# Fitting a nanobody to Ycf3

An aspartate on a helical face, surrounded by tyrosines and other acidic side chains, marks this site on photosystem I assembly protein Ycf3 from Paramecium. All structures and outcomes here are computed, not measured.

Target sequence, possibly a single domain: MKNSVIANALNTINQFEFELEYYDSANQINPEIADYYYVKADNLENMNRFEEALEYYDSAIQKNPEKADYFIGKGICKTKILSQYFIPIKKF

Starting nanobody: QVQLVESGGGVVQPGRSLRLSCAASGSTLLARDMGWYRQAPGKQRELVASIVVINSATNYADSVKGRFTISRDNSKNTMYLQMNSLKPEDTAVYYCYAEFPLSLRFGGSGSYDYWGQGTQVTVSS

Structure prediction before any mutation:
């Protein structure tokens, strides 16, 4: 499992999980830092855990409602959710 | 786009003090780690001081311990280097460094690293 492509793919997934754990710990120390919730949301979104990511985007917005990046991230994440459920509509 | 901007460099006599500042311009997340590096002519860039944002843990090069102090503003990506008892050996270009959280919407994996343009510090009699 130490070779090439499979190891790189596992390292990427492990990196996302490491970031989640890191910022869970950061939130325990500093529960009012909105950016920590945003980073968790971003990593969950890249793991295709979109509904969980939305909860953390909302947490970030609740802690600091003036940072545009949080709303942009939430908006993009919502479009990814819609794309999962969207059935292509044939042109009339 | 994030840019790190240093200020506070200059020419001073040995034994004097300088305070360097570094601020992130543009929209950014709170940094993960921040630090100061320096490069003297003909030498490799070396770590001077660093700080871990989550717990404020600091690290210093042996050559500056007890003379230099790194600090930062809470909840901001602004940091400082207080340089006391300056020596000619401290003459270098000083670079601000910051490691930011992974933001995977537009980038690859891993943390994003940013460097400032550098500010010259010259200690001469």

Numbering runs sequentially along each chain, without an antibody scheme. Mutations always belong to the binder, and each candidate derives from the current lead, initially the starting nanobody.

## 1. Positions 32 and 109

What is the verdict on Arg32→Lys with Ser109→Gly? Unfavourable, with weaker predicted binding, so the lead stands.

In CDR1, Lys32 keeps arginine's salt bridge to target Glu19 and adds contact with Tyr23. Position 109 in CDR3 has no steady partner either way. Binder Leu102 loses target Glu19, but the contacts offer no clear explanation.

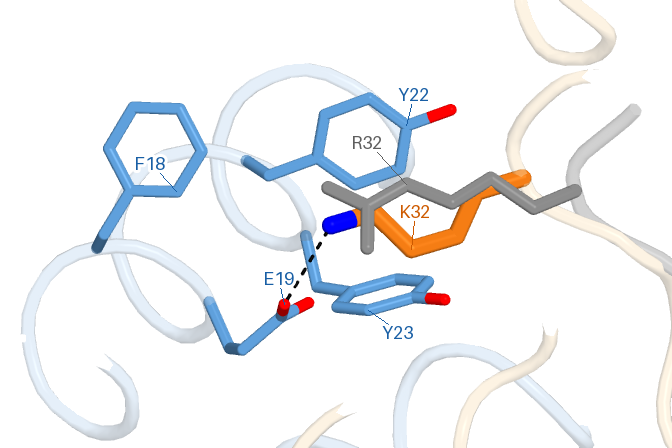
Arg32→Lys beside target Glu19, Tyr22 and Tyr23, with the old side chain gray, the new one orange and target residues blue. Dashes in these pictures mark polar contacts in a single prediction; only those that persist from model to model count as bonds in the text.

## 2. Position 105

Would Arg105→Lys tighten or loosen the grip? Loosen it, the prediction says, and the lead stays.

Arg105 in CDR3 pairs with target Glu45, hydrogen-bonds to Tyr57 and rests against Gly73 and Ile76. Lysine preserves the charge, yet this candidate cannot be placed reliably, leaving the cause unclear.

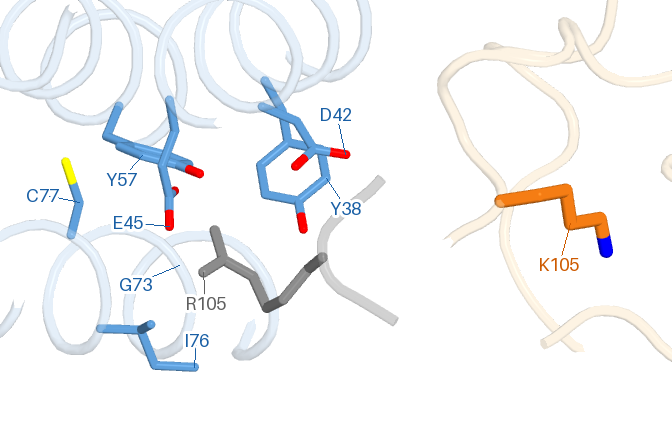
Arg105→Lys, overlaid on the earlier pose, near target Asp42, Glu45 and Tyr57.

## 3. Positions 30, 32, 101 and 105

Following Leu30→Pro, Arg32→Lys, Pro101→Tyr and Arg105→Lys, how does the candidate compare? It is predicted to bind better and becomes the current lead.

Proline at 101 lies against target Tyr23 and Val39. The longer tyrosine reaches Glu19 and hydrogen-bonds to Asp42 and Asn43. Lys105 pairs with both target Asp42 and Glu45, Lys32 holds Glu19, and Pro30 gives up a backbone bond to Asp35. Binder Ser111 also gains hydrogen bonds to target Glu19. The richer polar network plausibly helps, though no single mutation can take credit.

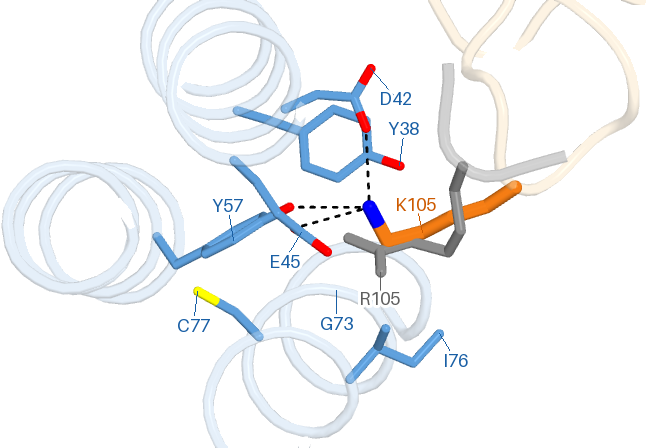
Arg105→Lys among target Asp42, Glu45, Tyr57 and Ile76.

## 4. Positions 101 and 105

How would you describe the impact of Tyr101→Pro with Lys105→Arg? Negative, most likely, for predicted binding. The lead is retained.

Pro101 touches only target Val39, and Arg105 keeps Glu45 but loses Asp42 and Tyr57. Binder Ser103 also releases target Asp42, so the thinning of bonds around that aspartate may be responsible.

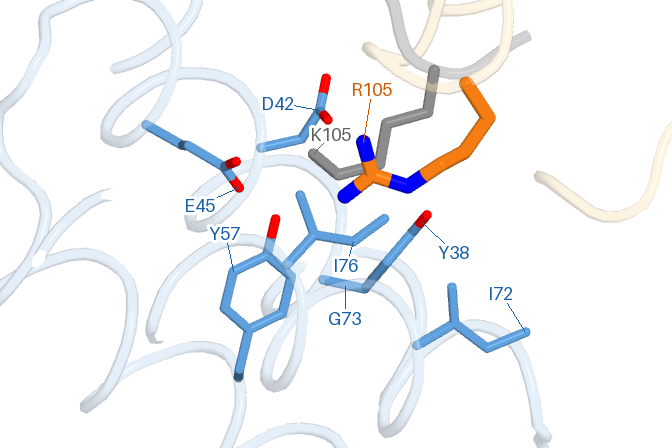
Lys105→Arg near target Asp42, Glu45 and Tyr57.

## 5. Positions 100, 101, 104 and 106

Do Phe100→Met, Tyr101→Pro, Leu104→Met and Phe106→Gly make the binder stick better? No, computed binding is far worse, and all are dropped.

Proline again cannot hydrogen-bond to target Asp42 and Asn43. Gly106 loses contact with target Asp69, and binder Ser111 lets go of target Glu19. Positions 100 and 104 contribute little contact before or after, so the losses elsewhere in CDR3 are likelier causes.

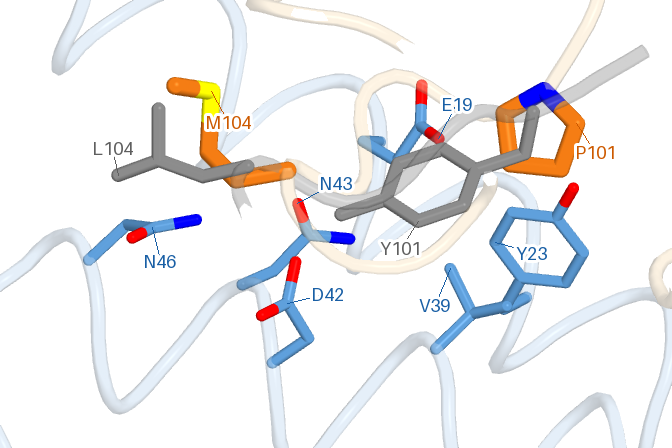
Tyr101→Pro and Leu104→Met near target Val39, Asp42, Asn43 and Asn46.

## 6. Position 109

If Ser109→Gly were made, would the binder be stronger or weaker? Stronger, as modelled, making this the current lead.

Both residues merely graze target Gln15 and Phe16, so contacts do not explain the gain. Glycine may ease the loop's conformation. It also appears in the weaker first candidate, so context may matter.

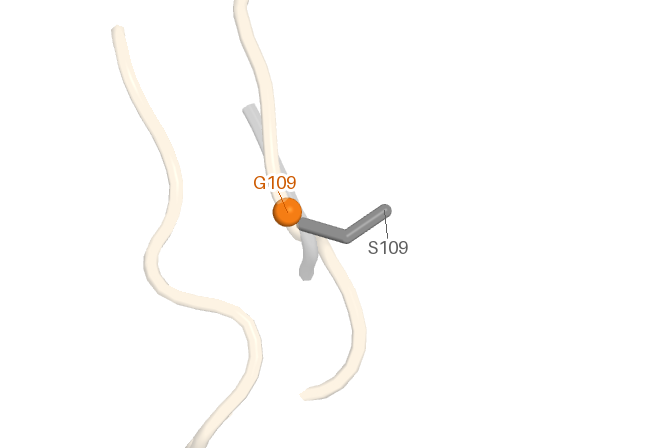
Ser109→Gly, with no target residue close enough to draw.

## 7. Positions 30, 32, 101 and 105

What is the verdict on Pro30→Phe, Lys32→Arg, Tyr101→Pro and Lys105→Arg? Strongly unfavourable in the prediction, leaving the lead unchanged.

No dependable pose emerges. Removing the tyrosine's bonds to target Asp42 and Asn43 while adding bulk beside Asp35 could disturb both CDR3 and CDR1, but individual effects cannot be separated.

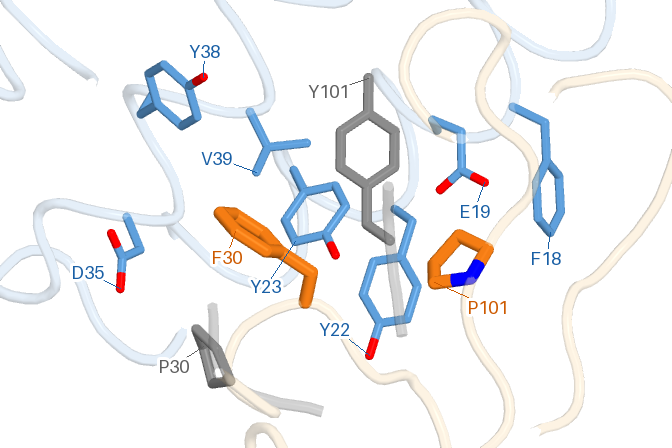
Tyr101→Pro and Pro30→Phe, overlaid on the earlier pose, near target Tyr23, Asp35 and Val39.

## 8. Position 30

Would Pro30→Phe alone tighten or loosen the grip? It is expected to loosen it, so proline stays.

Proline sits against target Asp35 and Tyr36, whereas phenylalanine meets Asp35, Tyr38 and Val39, and the pose shifts. Binder Leu29 loses target Asp35 and Val39, and binder Thr28 loses its backbone bond to target Lys67. The ring seems to displace its own neighbours.

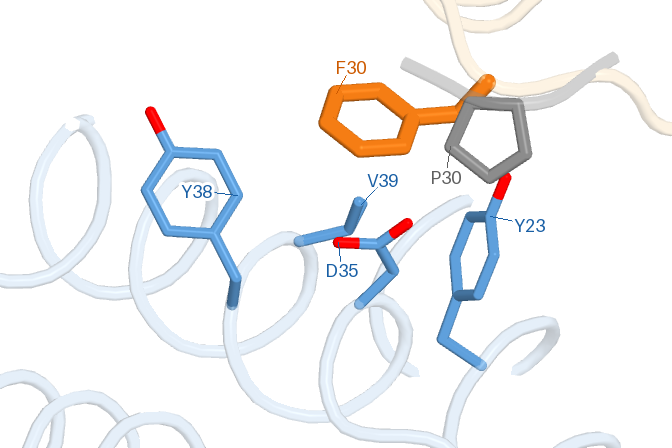
Pro30→Phe near target Asp35, Tyr38 and Val39, with the old binder overlaid on the new pose.

## 9. Positions 30, 101, 106 and 110

After Pro30→Leu, Tyr101→Trp, Phe106→Trp and Gly110→His, how does the candidate compare? Its predicted binding is far worse, and the lead holds.

Trp101 covers plenty of surface but lacks tyrosine's hydrogen bonds to target Asp42 and Asn43. Leu30 adds target Tyr23, while binder Thr28 and Leu29 again lose contacts. His110 bonds to target Gln15, and Trp106 finds no steady partner. The added bulk apparently fails to repay the losses.

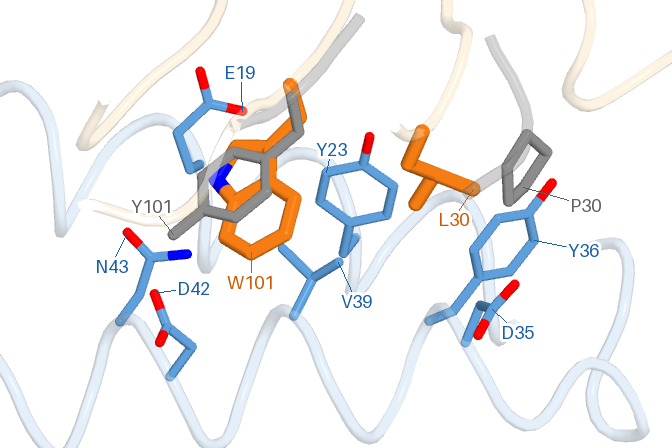
Tyr101→Trp and Pro30→Leu near target Tyr23, Asp35, Asp42 and Asn43.

## 10. Positions 99 and 102

How would you describe the impact of Glu99→Lys with Leu102→Val? Positive for computed binding, and this becomes the current lead.

Neither CDR3 position holds a steady contact before or after, so no new bond explains it. Replacing a negative charge with a positive one may suit this acidic face, but valine's share is unknown.

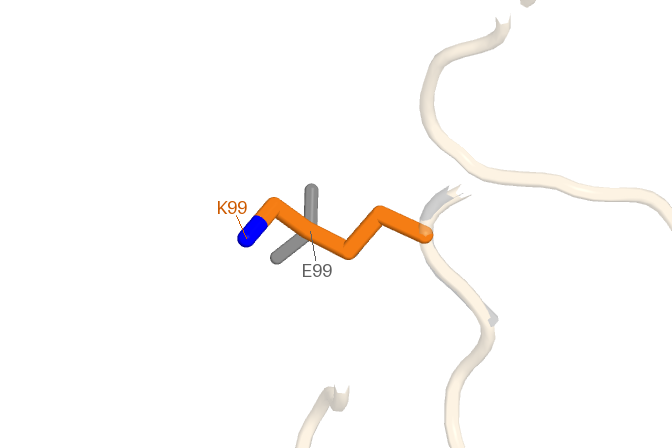
Glu99→Lys, with no target residue near enough to show.

## 11. Position 111

Does Ser111→Gly make the binder stick better? No, modelled binding is much worse, so serine is kept.

Ser111 in CDR3 hydrogen-bonds to target Glu19 through both side chain and backbone. Glycine only brushes Gln15 and Glu19. The hydroxyl probably also holds the backbone in bonding position.

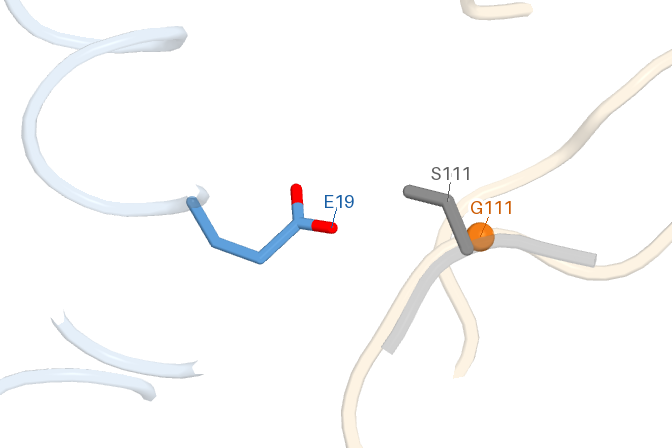
Ser111→Gly beside target Glu19.

## 12. Positions 29 and 103

With Leu29→Asp and Ser103→Ile, would the binder be stronger or weaker? Much weaker, by prediction, and neither is kept.

The candidate has no trustworthy pose. Leu29 lies against target Asp35, Tyr38 and Val39, where aspartate would bring like charges together and remove hydrophobic surface. Isoleucine cannot reproduce Ser103's side-chain bond to target Asp42. Either could be responsible.

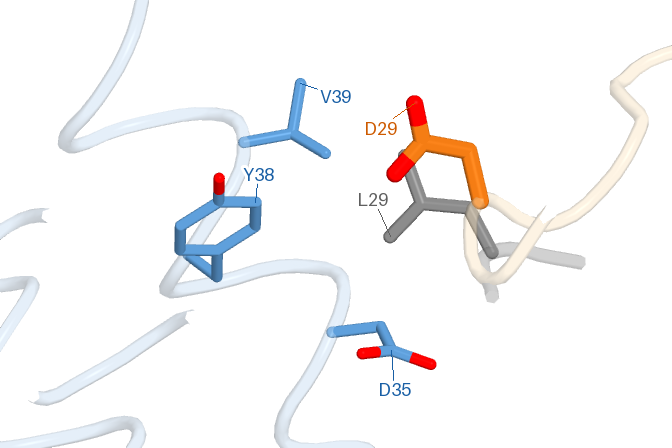
Leu29→Asp, overlaid on the earlier pose, near target Asp35, Tyr38 and Val39.

## 13. Position 30

What is the verdict on Pro30→Tyr? Unfavourable, with weaker binding expected, so proline remains.

Like phenylalanine, tyrosine extends beyond target Asp35 to Tyr38 and Val39. Binder Thr28 loses its bonds to target Lys67 and Asp69, and binder Leu29 loses target Asp35. Both aromatic rings thus appear to crowd CDR1.

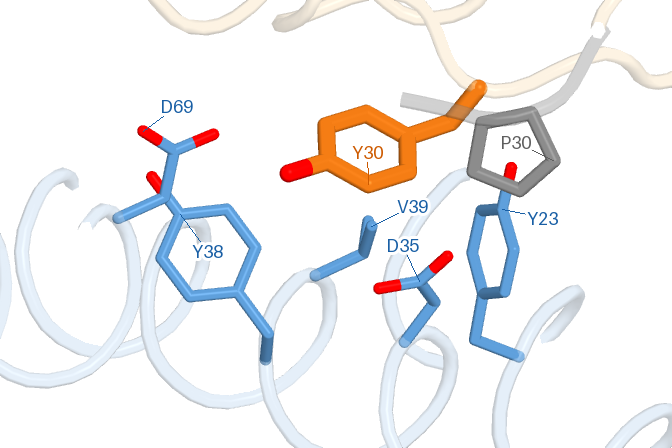
Pro30→Tyr near target Asp35, Tyr38 and Val39, with the old binder overlaid on the new pose.

## 14. Positions 29, 101, 105 and 110

Would Leu29→Ile, Tyr101→Phe, Lys105→Thr and Gly110→Thr tighten or loosen the grip? Loosen it greatly in the model, so the lead stands.

Ile29 retains only target Asp35. Phe101 keeps most packing but has no hydroxyl for target Asp42 and Asn43. Short, neutral Thr105 touches target Ile76 while losing the salt bridges and the Tyr57 bond. Position 110 remains peripheral. These losses probably add up.

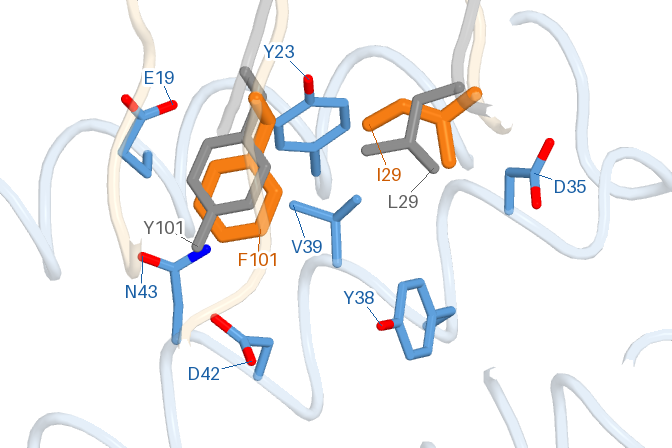
Tyr101→Phe and Leu29→Ile near target Asp35, Val39, Asp42 and Asn43.

## 15. Positions 54 and 103

Following Ile54→Lys and Ser103→Lys, how does the candidate compare? It is predicted to bind far worse and is set aside.

In CDR2, Lys54 gains a hydrogen bond to target Ser25 but loses isoleucine's packing on Ile29. Lys103 forms a salt bridge with target Asp42 as binder Lys105 loses its own. The lysines may compete, with the extra positive charge buying little.

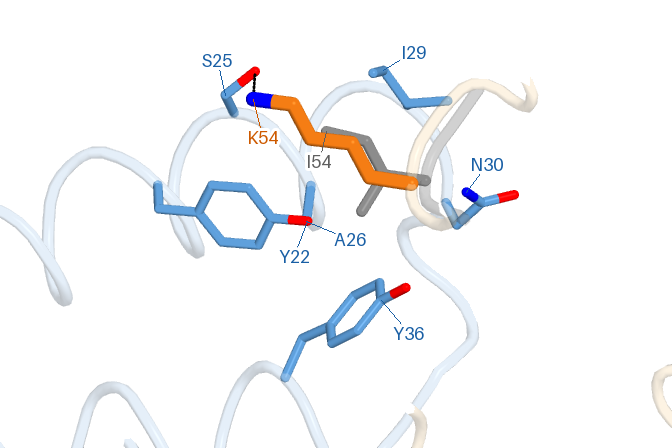
Ile54→Lys beside target Tyr22, Ser25, Ala26 and Ile29.

## 16. Positions 32 and 105

How would you describe the impact of Lys32→Arg with Lys105→Arg? Negative, according to the prediction, so both lysines stay.

Arg32 keeps target Glu19 but loses Tyr23. Arg105 holds target Asp42 and bonds to Tyr38, giving up Glu45 and Tyr57. Binder Tyr101 also loses target Asn43. Lysine may fit better beside Tyr101, although the first two candidates show it is no general improvement.

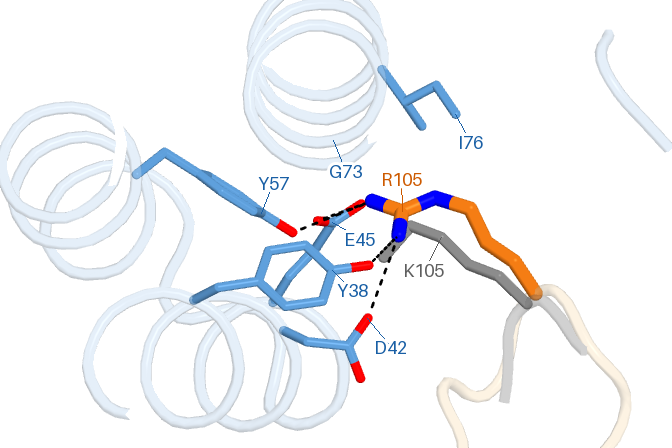
Lys105→Arg near target Tyr38, Asp42, Glu45 and Tyr57.

## What this target wants

The best design is candidate 10, with a confidently modelled interface and far better predicted binding than the start. It carries Leu30→Pro, Arg32→Lys, Glu99→Lys, Pro101→Tyr, Leu102→Val, Arg105→Lys and Ser109→Gly.

Final sequence: QVQLVESGGGVVQPGRSLRLSCAASGSTLPAKDMGWYRQAPGKQRELVASIVVINSATNYADSVKGRFTISRDNSKNTMYLQMNSLKPEDTAVYYCYAKFYVSLKFGGGGSYDYWGQGTQVTVSS

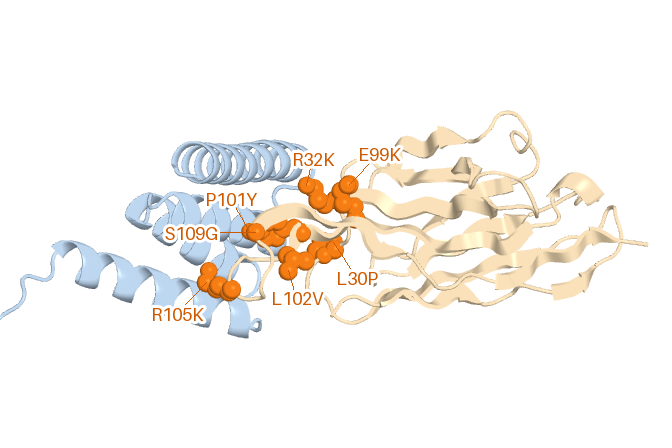
The final complex, with the target pale blue, the binder pale orange and side chains differing from the start as orange spheres.

The predictions favour well-placed hydrogen-bond donors and positive charges facing the target's acids. Binder Tyr101, Ser103 and Lys105 converge on target Asp42, with the tyrosine also reaching Asn43 and the lysine Glu45 and Tyr57. Binder Lys32 and Ser111 hold target Glu19, and Ser111 has the clearest individual support.

Around this core, they favour binder Thr28 bonding to target Lys67 and Asp69, compact Pro30, and hydrophobic Leu29 and Ile54 against the helices. Gly109, and Lys99 with Val102, appear to help indirectly.

They disfavour aromatic rings at binder position 30 and glycine at 111. On evidence from combined mutations, they also argue against losing the hydroxyl at 101, an acid at 29, a long or hydrophobic side chain at 103, and lysine at 54.